# Designing a minibinder for an Onchocercidae globin domain protein

The target is a GLOBIN domain-containing protein from Onchocercidae.

Target sequence: MKFKSLKSERKSTTTGEKRNQSLARARTWELKNESEKQFRTNKSDCRGTHPISSQGREIIQACFSNHHNEIGYRIFMRVFEKRPDYQRFVHALGREKWLSSSTELRDYLNNVVSKVHDVTAIEEISRNYGEQHVPLKKYGFKPDFWVSIADAIAIECVILDMANHQPTETVMAWSQLTSLMFTSIRDGYYAALRSQRQLLKNCKNSEWRLTIDSTSSLNDSAPSTGEKFES

Starting binder sequence: MSRAARRLEERLRRLMRELEEAYEEVREALEKELDRMDPEDREEYREFLKRFYKFHRRIKRLFRRFARLELRRLSRRSRRRRRRRRR

Backbone model:
């Protein structure tokens, strides 16, 4: 644990012809990896390595291992108390769907934390979560609500961990995690929104659509009734 | 200021730089998306960006507040150790 592993006594003390040959192959592998790392990492690296340190990931897992079952609701209430436009969204959405959404936030956070070591998994989970918000747009959902939610997450997680870790380490870890989540949530939302609009345009541009719509189910996932959009 | 406090301060400054660099990468990615937005989404997305900038400022303030508290606690421990050694 201490420094016995650090200074790379690894590179200096072993000897032997088989070890020398293994070191030569390891050295070639390291040089190749450093070159690939250099292409991916431009000094402010978040892609060639995990953007959150090992310790930061442990802090996140520890904070969340004792999470309150109502953490999603507590996060949403912090936003609700501050933003009148969010209050209007909640009113239009209805209490039952809002409470269900708070459970979905909790489950999303649990899923992200369970995959905290796998950046690609976090990104995919977050894109899917973002996509799930497109149907909420009709109730007044705005993507900037996610920014307020992230702020509330950071506050809740600092409160949960304030006795156990240095607060600066906790703030850093959660800030890095929410930044990673943010980009992917936004990507998923707008990609899904664009796809939905393109599908609607395609359906509206089809002349056969007007004649078939009188007989088809409107509630399926398939493209349904629409007007022709030419512009 | 003690050597321990100076080392902690240097570490906290490094962490702040890392925090700022990570946010800059996210900011750049978010702003690049503006050019690819459908026109009807651009104003909504600008509001998202404005709130993102406020979030970053709030996180930096929170970090600085906690950094000052950590340095203050370390300075108190250093003074108590010096007094004990002189006794």
């Amino acid at each position: 644990m201490k420094f016995k592993s650090l200074k790379s006594e690894r590179k200096s003390t072993t000897t032997g012809e088989k070890r020398n040959q293994s070191l030569a192959r390891a050295r070639t592998w390291e040089l190749k990896n450093e070159s690939e790392k250099q292409f991916r990492t431009n000094k402010s690296d978040c892609r060639g390595t995990h953007p959150i340190s090992s310790q930061g990931r442990e802090i996140i897992q520890a904070c969340f291992s004792n999470h309150h079952n109502e953490i999603g609701y507590r996060i949403f209430m912090r936003v609700f108390e501050k933003r009148p436009d969010y209050q209007r969204f909640v009113h239009a959405l209805g209490r039952e769907k809002w409470l269900s959404s708070s459970t979905e936030l909790r489950d999303y956070l649990n899923n992200v934390v369970s995959k905290v070591h796998d950046v690609t998994a976090i990104e995919e989970i977050s894109r899917n979560y973002g996509e799930q918000h497109v149907p909420l747009k009709k109730y007044g959902f705005k993507p900037d609500f996610w920014v307020s939610i992230a702020d509330a997450i950071a506050i809740e997680c600092v409160i949960l961990d304030m006795a156990n870790h240095q607060p600066t380490e906790t703030v850093m870890a959660w800030s890095q995690l929410t930044s990673l989540m943010f980009t992917s949530i936004r990507d998923g939302y707008y990609a899904a929104l664009r796809s939905q609009r393109q599908l609607l345009k395609n359906c509206k541009n089809s002349e056969w659509r007007l004649t078939i719509d009188s007989t088809s189910s409107l509630n399926d996932s398939a493209p349904s009734t629409g007007e022709k959009f030419e512009s | 200021m003690s050597r321990a406090a100076r080392r902690l301060e240097e570490r906290l400054r490094r962490l702040m730089r890392e925090l700022e660099e990570a946010y800059e990468e996210v900011r750049e990615a978010l702003e690049k998306e503006l050019d690819r937005m459908d026109p009807e989404d651009r104003e909504e997305y600008r509001e998202f960006l404005k709130r993102f900038y406020k979030f970053h400022r709030r996180i930096k303030r929170l970090f600085r507040r906690f950094a000052r508290l950590e340095l203050r606690r370390l300075s108190r421990r250093s003074r108590r150790r010096r007094r004990r050694r002189r006794r």

All structures here are computer models, and every effect on binding is predicted from them rather than measured.

## The patch around target V147

Consider E25G and F48K in the binder. Do they raise, lower or preserve binding? They lower predicted binding sharply, so the starting sequence remains the working design. Binder E25 has no stable contact, while F48 rests against target P143, D144 and V147. The variant cannot be placed reliably, so any explanation is an inference: lysine may suit that partly nonpolar patch poorly, and glycine may loosen the first helix.

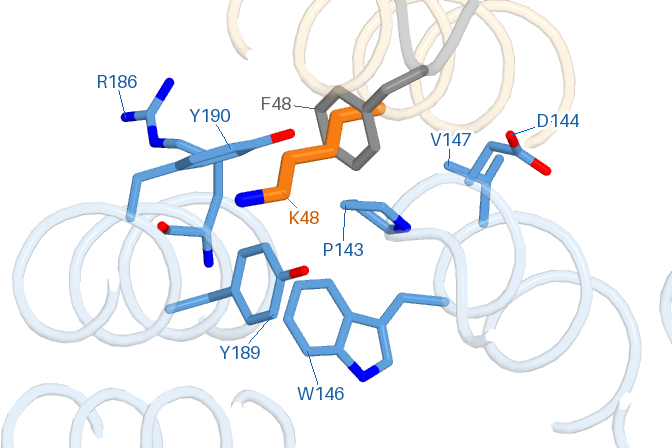
F48K overlaid on the earlier pose near target P143, D144 and V147, with the old side chain gray, the new one orange and target residues blue. Here and below, any dashes link polar atoms that lie close in one sampled model; a bond that most other predictions lack is treated as absent in the text.

Suppose only improvements are worth making. Does a variant with E40Y, E44L, Y45Q and F48K qualify? It does not; predicted binding falls steeply. The changes remove the acids that pair with target R197 and K137, and the rings that lie against R186 and V147. No trustworthy pose emerges. F48K is again a suspect, though it is not tested alone.

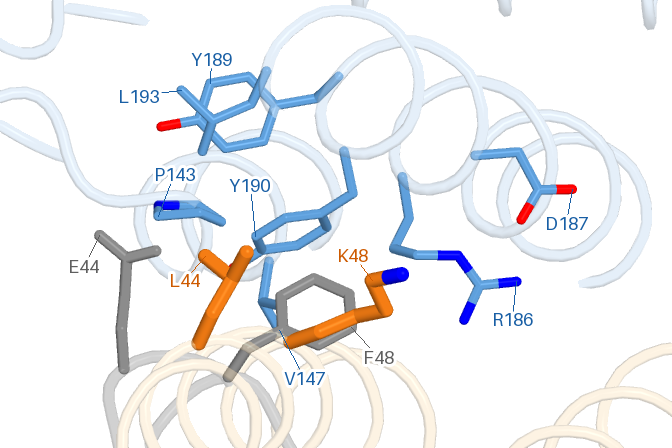
F48K and E44L overlaid on the earlier pose near target P143, V147 and Y190.

Would ordering E18L, R36Q, E44W and F55L give you a better binder? No, the prediction is a much worse one. Binder E18 and R36 only graze the target, but E44 bonds with target K137 and Y190, and F55 covers V147, A150, D151 and F182. Bulky tryptophan may fit badly in the glutamate's place, but without a dependable pose the cause stays open.

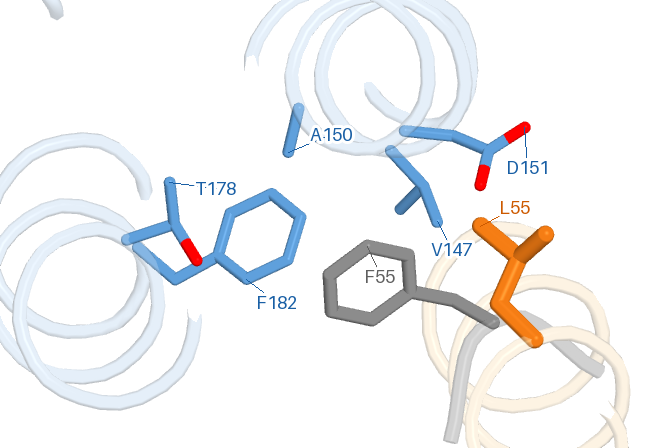
F55L overlaid on the earlier pose near target V147, A150, D151 and F182.

Do E25R, L30T, P39E and F55L make the binder bind better? No, predicted binding stays about the same, and none is kept. In a shifted pose, binder T30 hydrogen-bonds to target R186, where leucine had simply leaned. The smaller L55 retains target V147 and D151 but loses A150 and F182. Binder positions 25 and 39 make little or no contact.

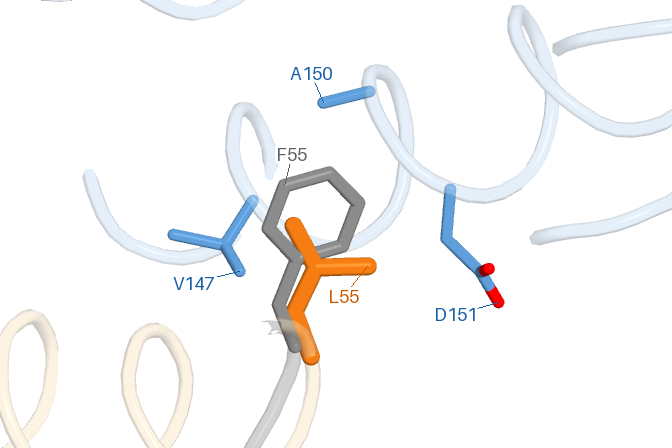
F55L near target V147, A150 and D151, with the old binder overlaid on the new pose.

After A22N and F55L, does the binder hold on more or less avidly? More avidly, by prediction, and this becomes the working design. Where alanine had no lasting contact, binder N22 meets target Q176 and hydrogen-bonds to S179. The pose shifts, and L55 keeps target V147, D151 and F182. An amide reaching a polar patch is a plausible source of the gain, although neither change is isolated.

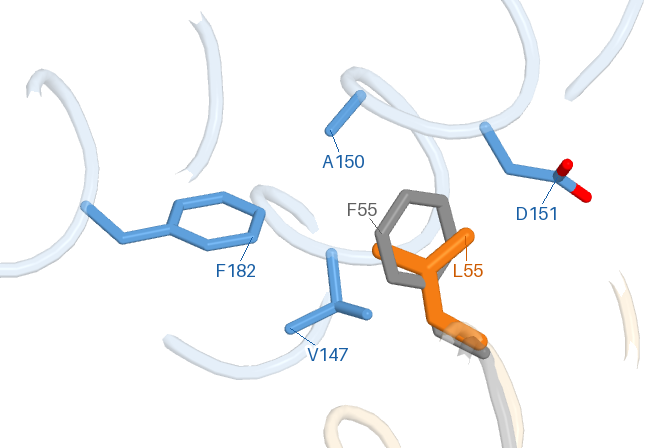
F55L near target V147, D151 and F182, with the old binder overlaid on the new pose.

## Around target arginines R83, R186 and R197

Is binding preserved, improved or reduced following E9Q, L30D, E33Q and R72Y? It is preserved in the model, so the working design stands. Binder D30 turns a glancing contact with target R186 into a salt bridge. Q33 removes a negative charge beside target D187 but no longer lies against R186, so gains and losses may cancel. Binder positions 9 and 72 stay off the interface.

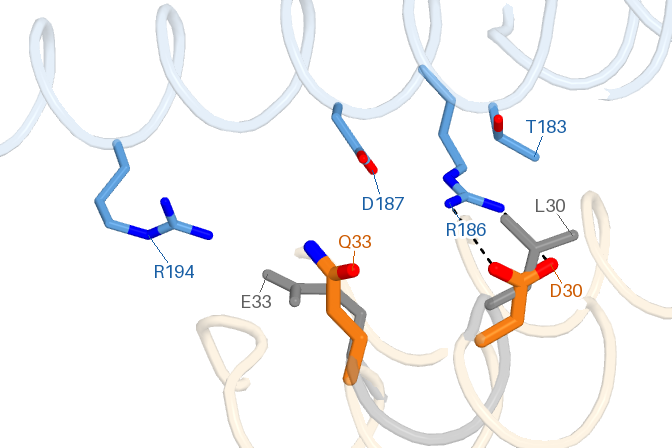
L30D and E33Q near target T183, R186 and D187.

Take E9D with R51E. Does binding rise, fall or hold? It is predicted to hold, and neither change is kept. Binder position 9 still has no partner. R51 sits between target R83, a like charge, and D144, its salt-bridge partner. Glutamate gives up both the repulsion and the bridge while staying against D144 and V147, perhaps an even trade.

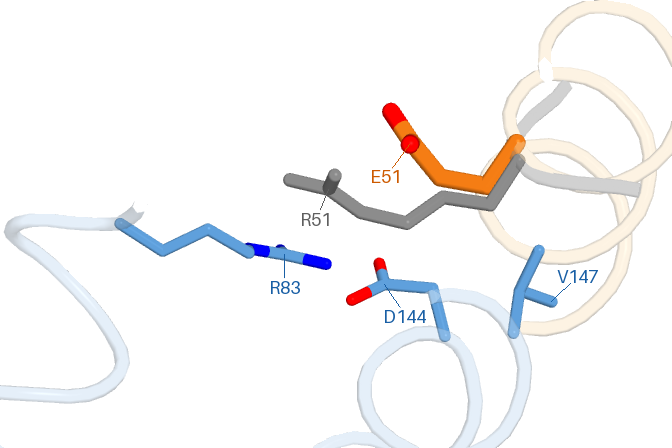
R51E near target R83, D144 and V147, with the old binder overlaid on the new pose.

On a budget reserved for stronger binders, do L8G, E9R, Y45F and R68K earn a place? They do not; computed binding is flat. Of these binder positions, only 45 touches the target. Without its hydroxyl it loses target R186 but keeps Y190. Binder L30 and E33 gain interactions with R186, which may compensate.

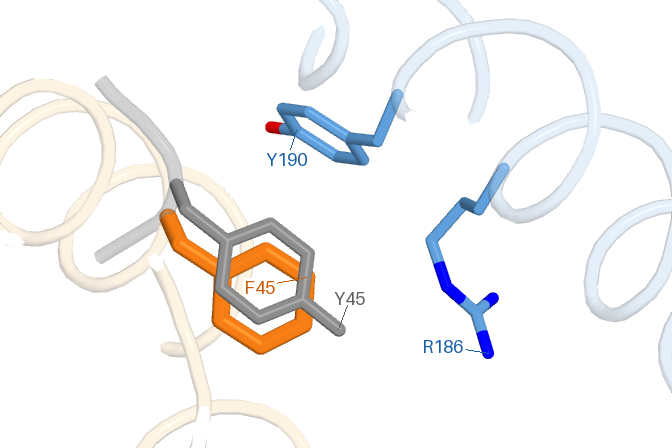
Y45F beside target R186 and Y190.

Would D38E, D41W, Y45F and R51E improve on the working design? No, they give an equivalent binder in the model. Binder W41 gives up a salt bridge to target R197 and spreads over Y190, L193 and R194. E38 adds a bridge to target R194, E51 bridges to R83 instead of D144, and F45 loses the hydrogen bond to R186. The contacts are rearranged with no evident profit.

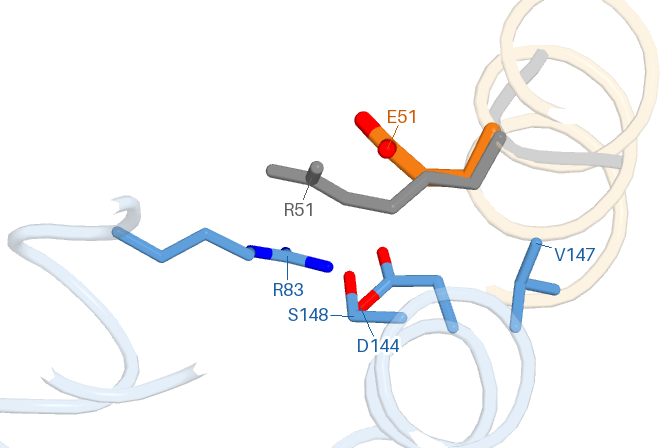
R51E near target R83, D144 and S148, with the old binder overlaid on the new pose.

Do E40R and E44D strengthen binding? No, the prediction hardly moves, and the working design stays. Binder R40 replaces a salt bridge to target R197 with a like charge, while the shorter D44 loses its bonds to K137 and Y190. The contacts do not explain why this costs so little.

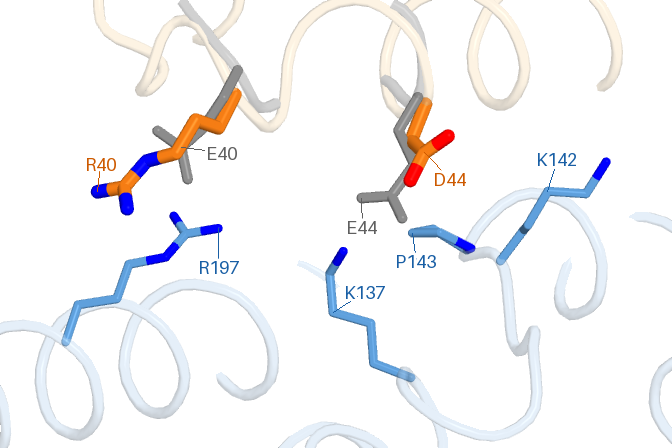
E44D and E40R near target K137, P143 and R197, with the old binder overlaid on the new pose.

## The region around target P167

With E9A, E25R, E33A and F66L, is the grip tighter or looser? Apparently neither; modelled binding is unchanged, and the changes are dropped. Binder F66 touches target V158, P167 and V171, whereas leucine reaches only P167. A33 sheds most contact with target R186 along with the repulsion from D187. Binder positions 9 and 25 remain unengaged.

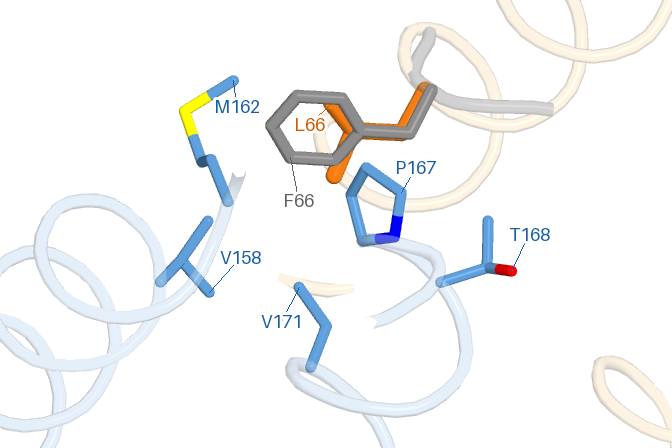
F66L near target V158, P167 and V171.

Following R7Q and E70G, is binding improved, reduced or preserved? It is predicted to be preserved, leaving the working design as it is. Binder position 7 has no partner either way. Glycine erases E70's contacts with target Q166, P167 and T168, including a hydrogen bond, which suggests that they contribute little.

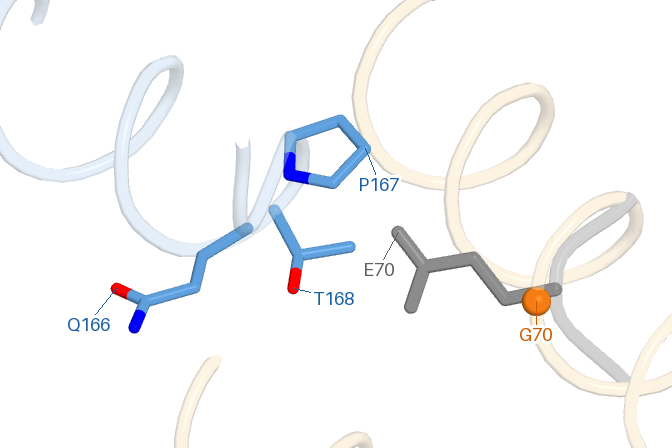
E70G near target Q166, P167 and T168.

Consider E9F, L19I, E25Q and F66Y. Which way does binding move? The computed result is level, so none carries forward. Binder I19 rests on target M172 as leucine did, and Y66 keeps V158 and P167 while losing V171. Both swaps conserve much of the original chemistry. Binder positions 9 and 25 again find no stable contact.

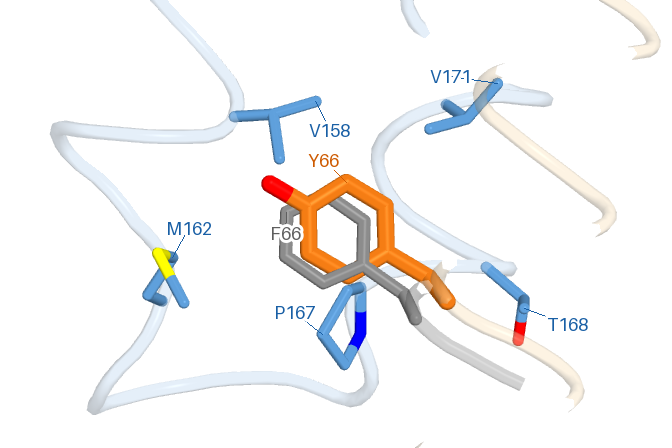
F66Y near target V158, P167 and V171.

## Between target P143 and R186

If only a gain justifies the expense, do A4R, Y45Q, F48Y and R83A in the binder qualify? They do; predicted binding rises, and all four join the working design. Binder Y48 keeps the ring's contacts with target P143, D144 and V147 and also reaches R186. Q45 leaves target Y190 but still hydrogen-bonds to R186, which gains interactions with binder L30 and E33. Binder positions 4 and 83 lie outside the interface. A better fit around R186 may explain the gain, but no single change can claim it.

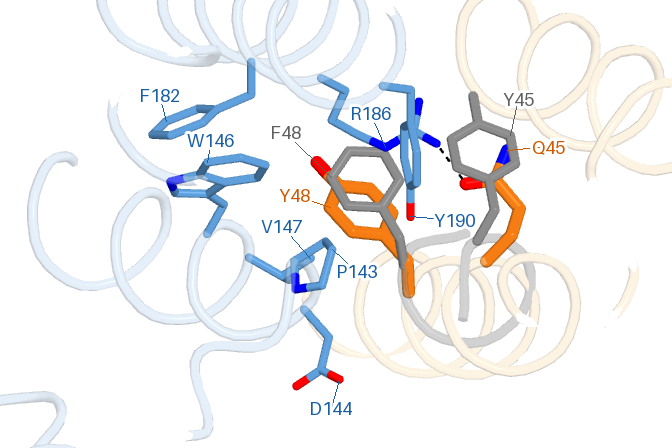
F48Y and Y45Q near target P143, V147, R186 and Y190.

Would ordering R11T, L30F, R51L and F66M buy a stronger binder? No, an equivalent one is expected, and the working design stands. Binder L51 trades its charged interactions for added contact with target P143 and F182. F30 stays on target R186, and M66 covers the former ring's patch plus T168. Losing binder R11's salt bridge to target E169 and N22's hydrogen bond to S179 may offset the extra packing.

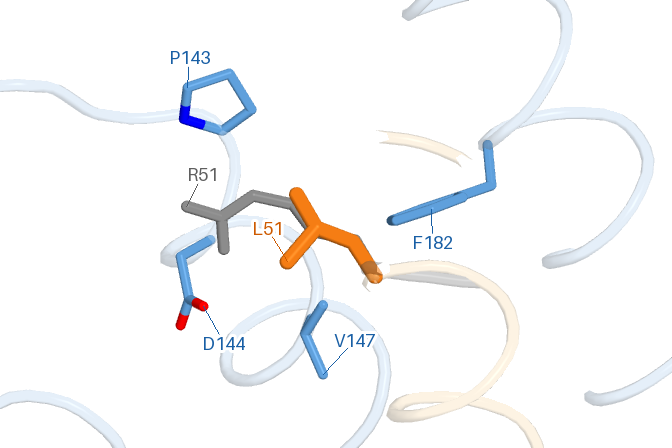
R51L near target P143, V147 and F182, with the old binder overlaid on the new pose.

## The edge at target Q166 and T168

After L8F and L69Q, is binding more or less avid? Neither, by prediction, so both are set aside. Neither binder leucine has a stable contact; F8 now just brushes target Q166 and T168, and Q69 stays clear. Binder E70 switches its hydrogen bonding from T168 to Q166, seemingly a neutral exchange.

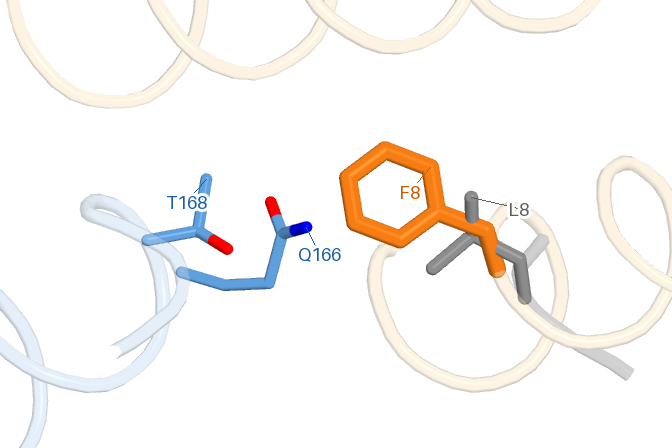
L8F near target Q166 and T168.

Do L8F and R77I leave binding preserved, improved or reduced? Preserved, according to the model, and the working design is unchanged. Binder F8 again only skims the target, and position 77 has no partner. Binder E70 loses target T168 while R58 settles against target D151, another hint that E70 is dispensable.

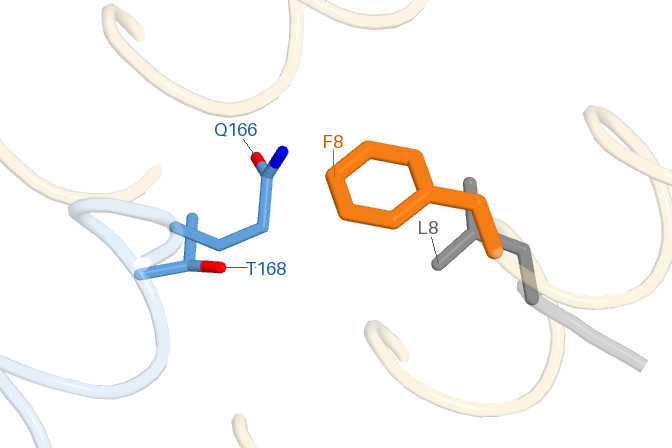
L8F beside target Q166 and T168.

## What the predictions favor

The best design overall carries A4R, A22N, Y45Q, F48Y, F55L and R83A, and is predicted to bind better than the start.

Its sequence is: MSRRARRLEERLRRLMRELEENYEEVREALEKELDRMDPEDREEQREYLKRFYKLHRRIKRLFRRFARLELRRLSRRSRRRRARRRR

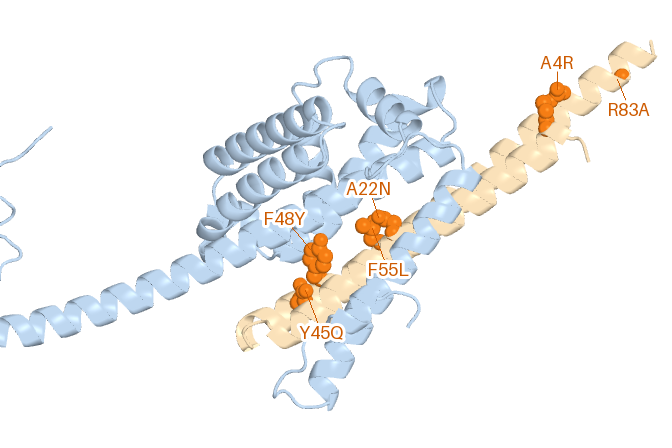
The final complex, with the target pale blue, the binder pale orange and side chains that differ from the start shown as orange spheres.

The predictions favor an aromatic ring at binder position 48, against target P143, D144 and V147. In the best design this is tyrosine, which helps surround target R186 together with a hydrogen-bonding residue at binder position 45, leucine at 30 and an acid at 33. They also favor asparagine at binder position 22, facing target Q176 and S179, alongside a nonpolar side chain at 55, where leucine suffices. Hydrophobic residues at binder positions 19 and 66 cover target M172 and P167, with some freedom of shape.

The changes to avoid are lysine at binder position 48 and large hydrophobic residues at 44. These appear only in variants predicted to be far worse, though always in company with other changes. Reworking the charges at binder positions 38, 40, 41, 51 and 70 is tolerated in the combinations tried, but brings no predicted gain.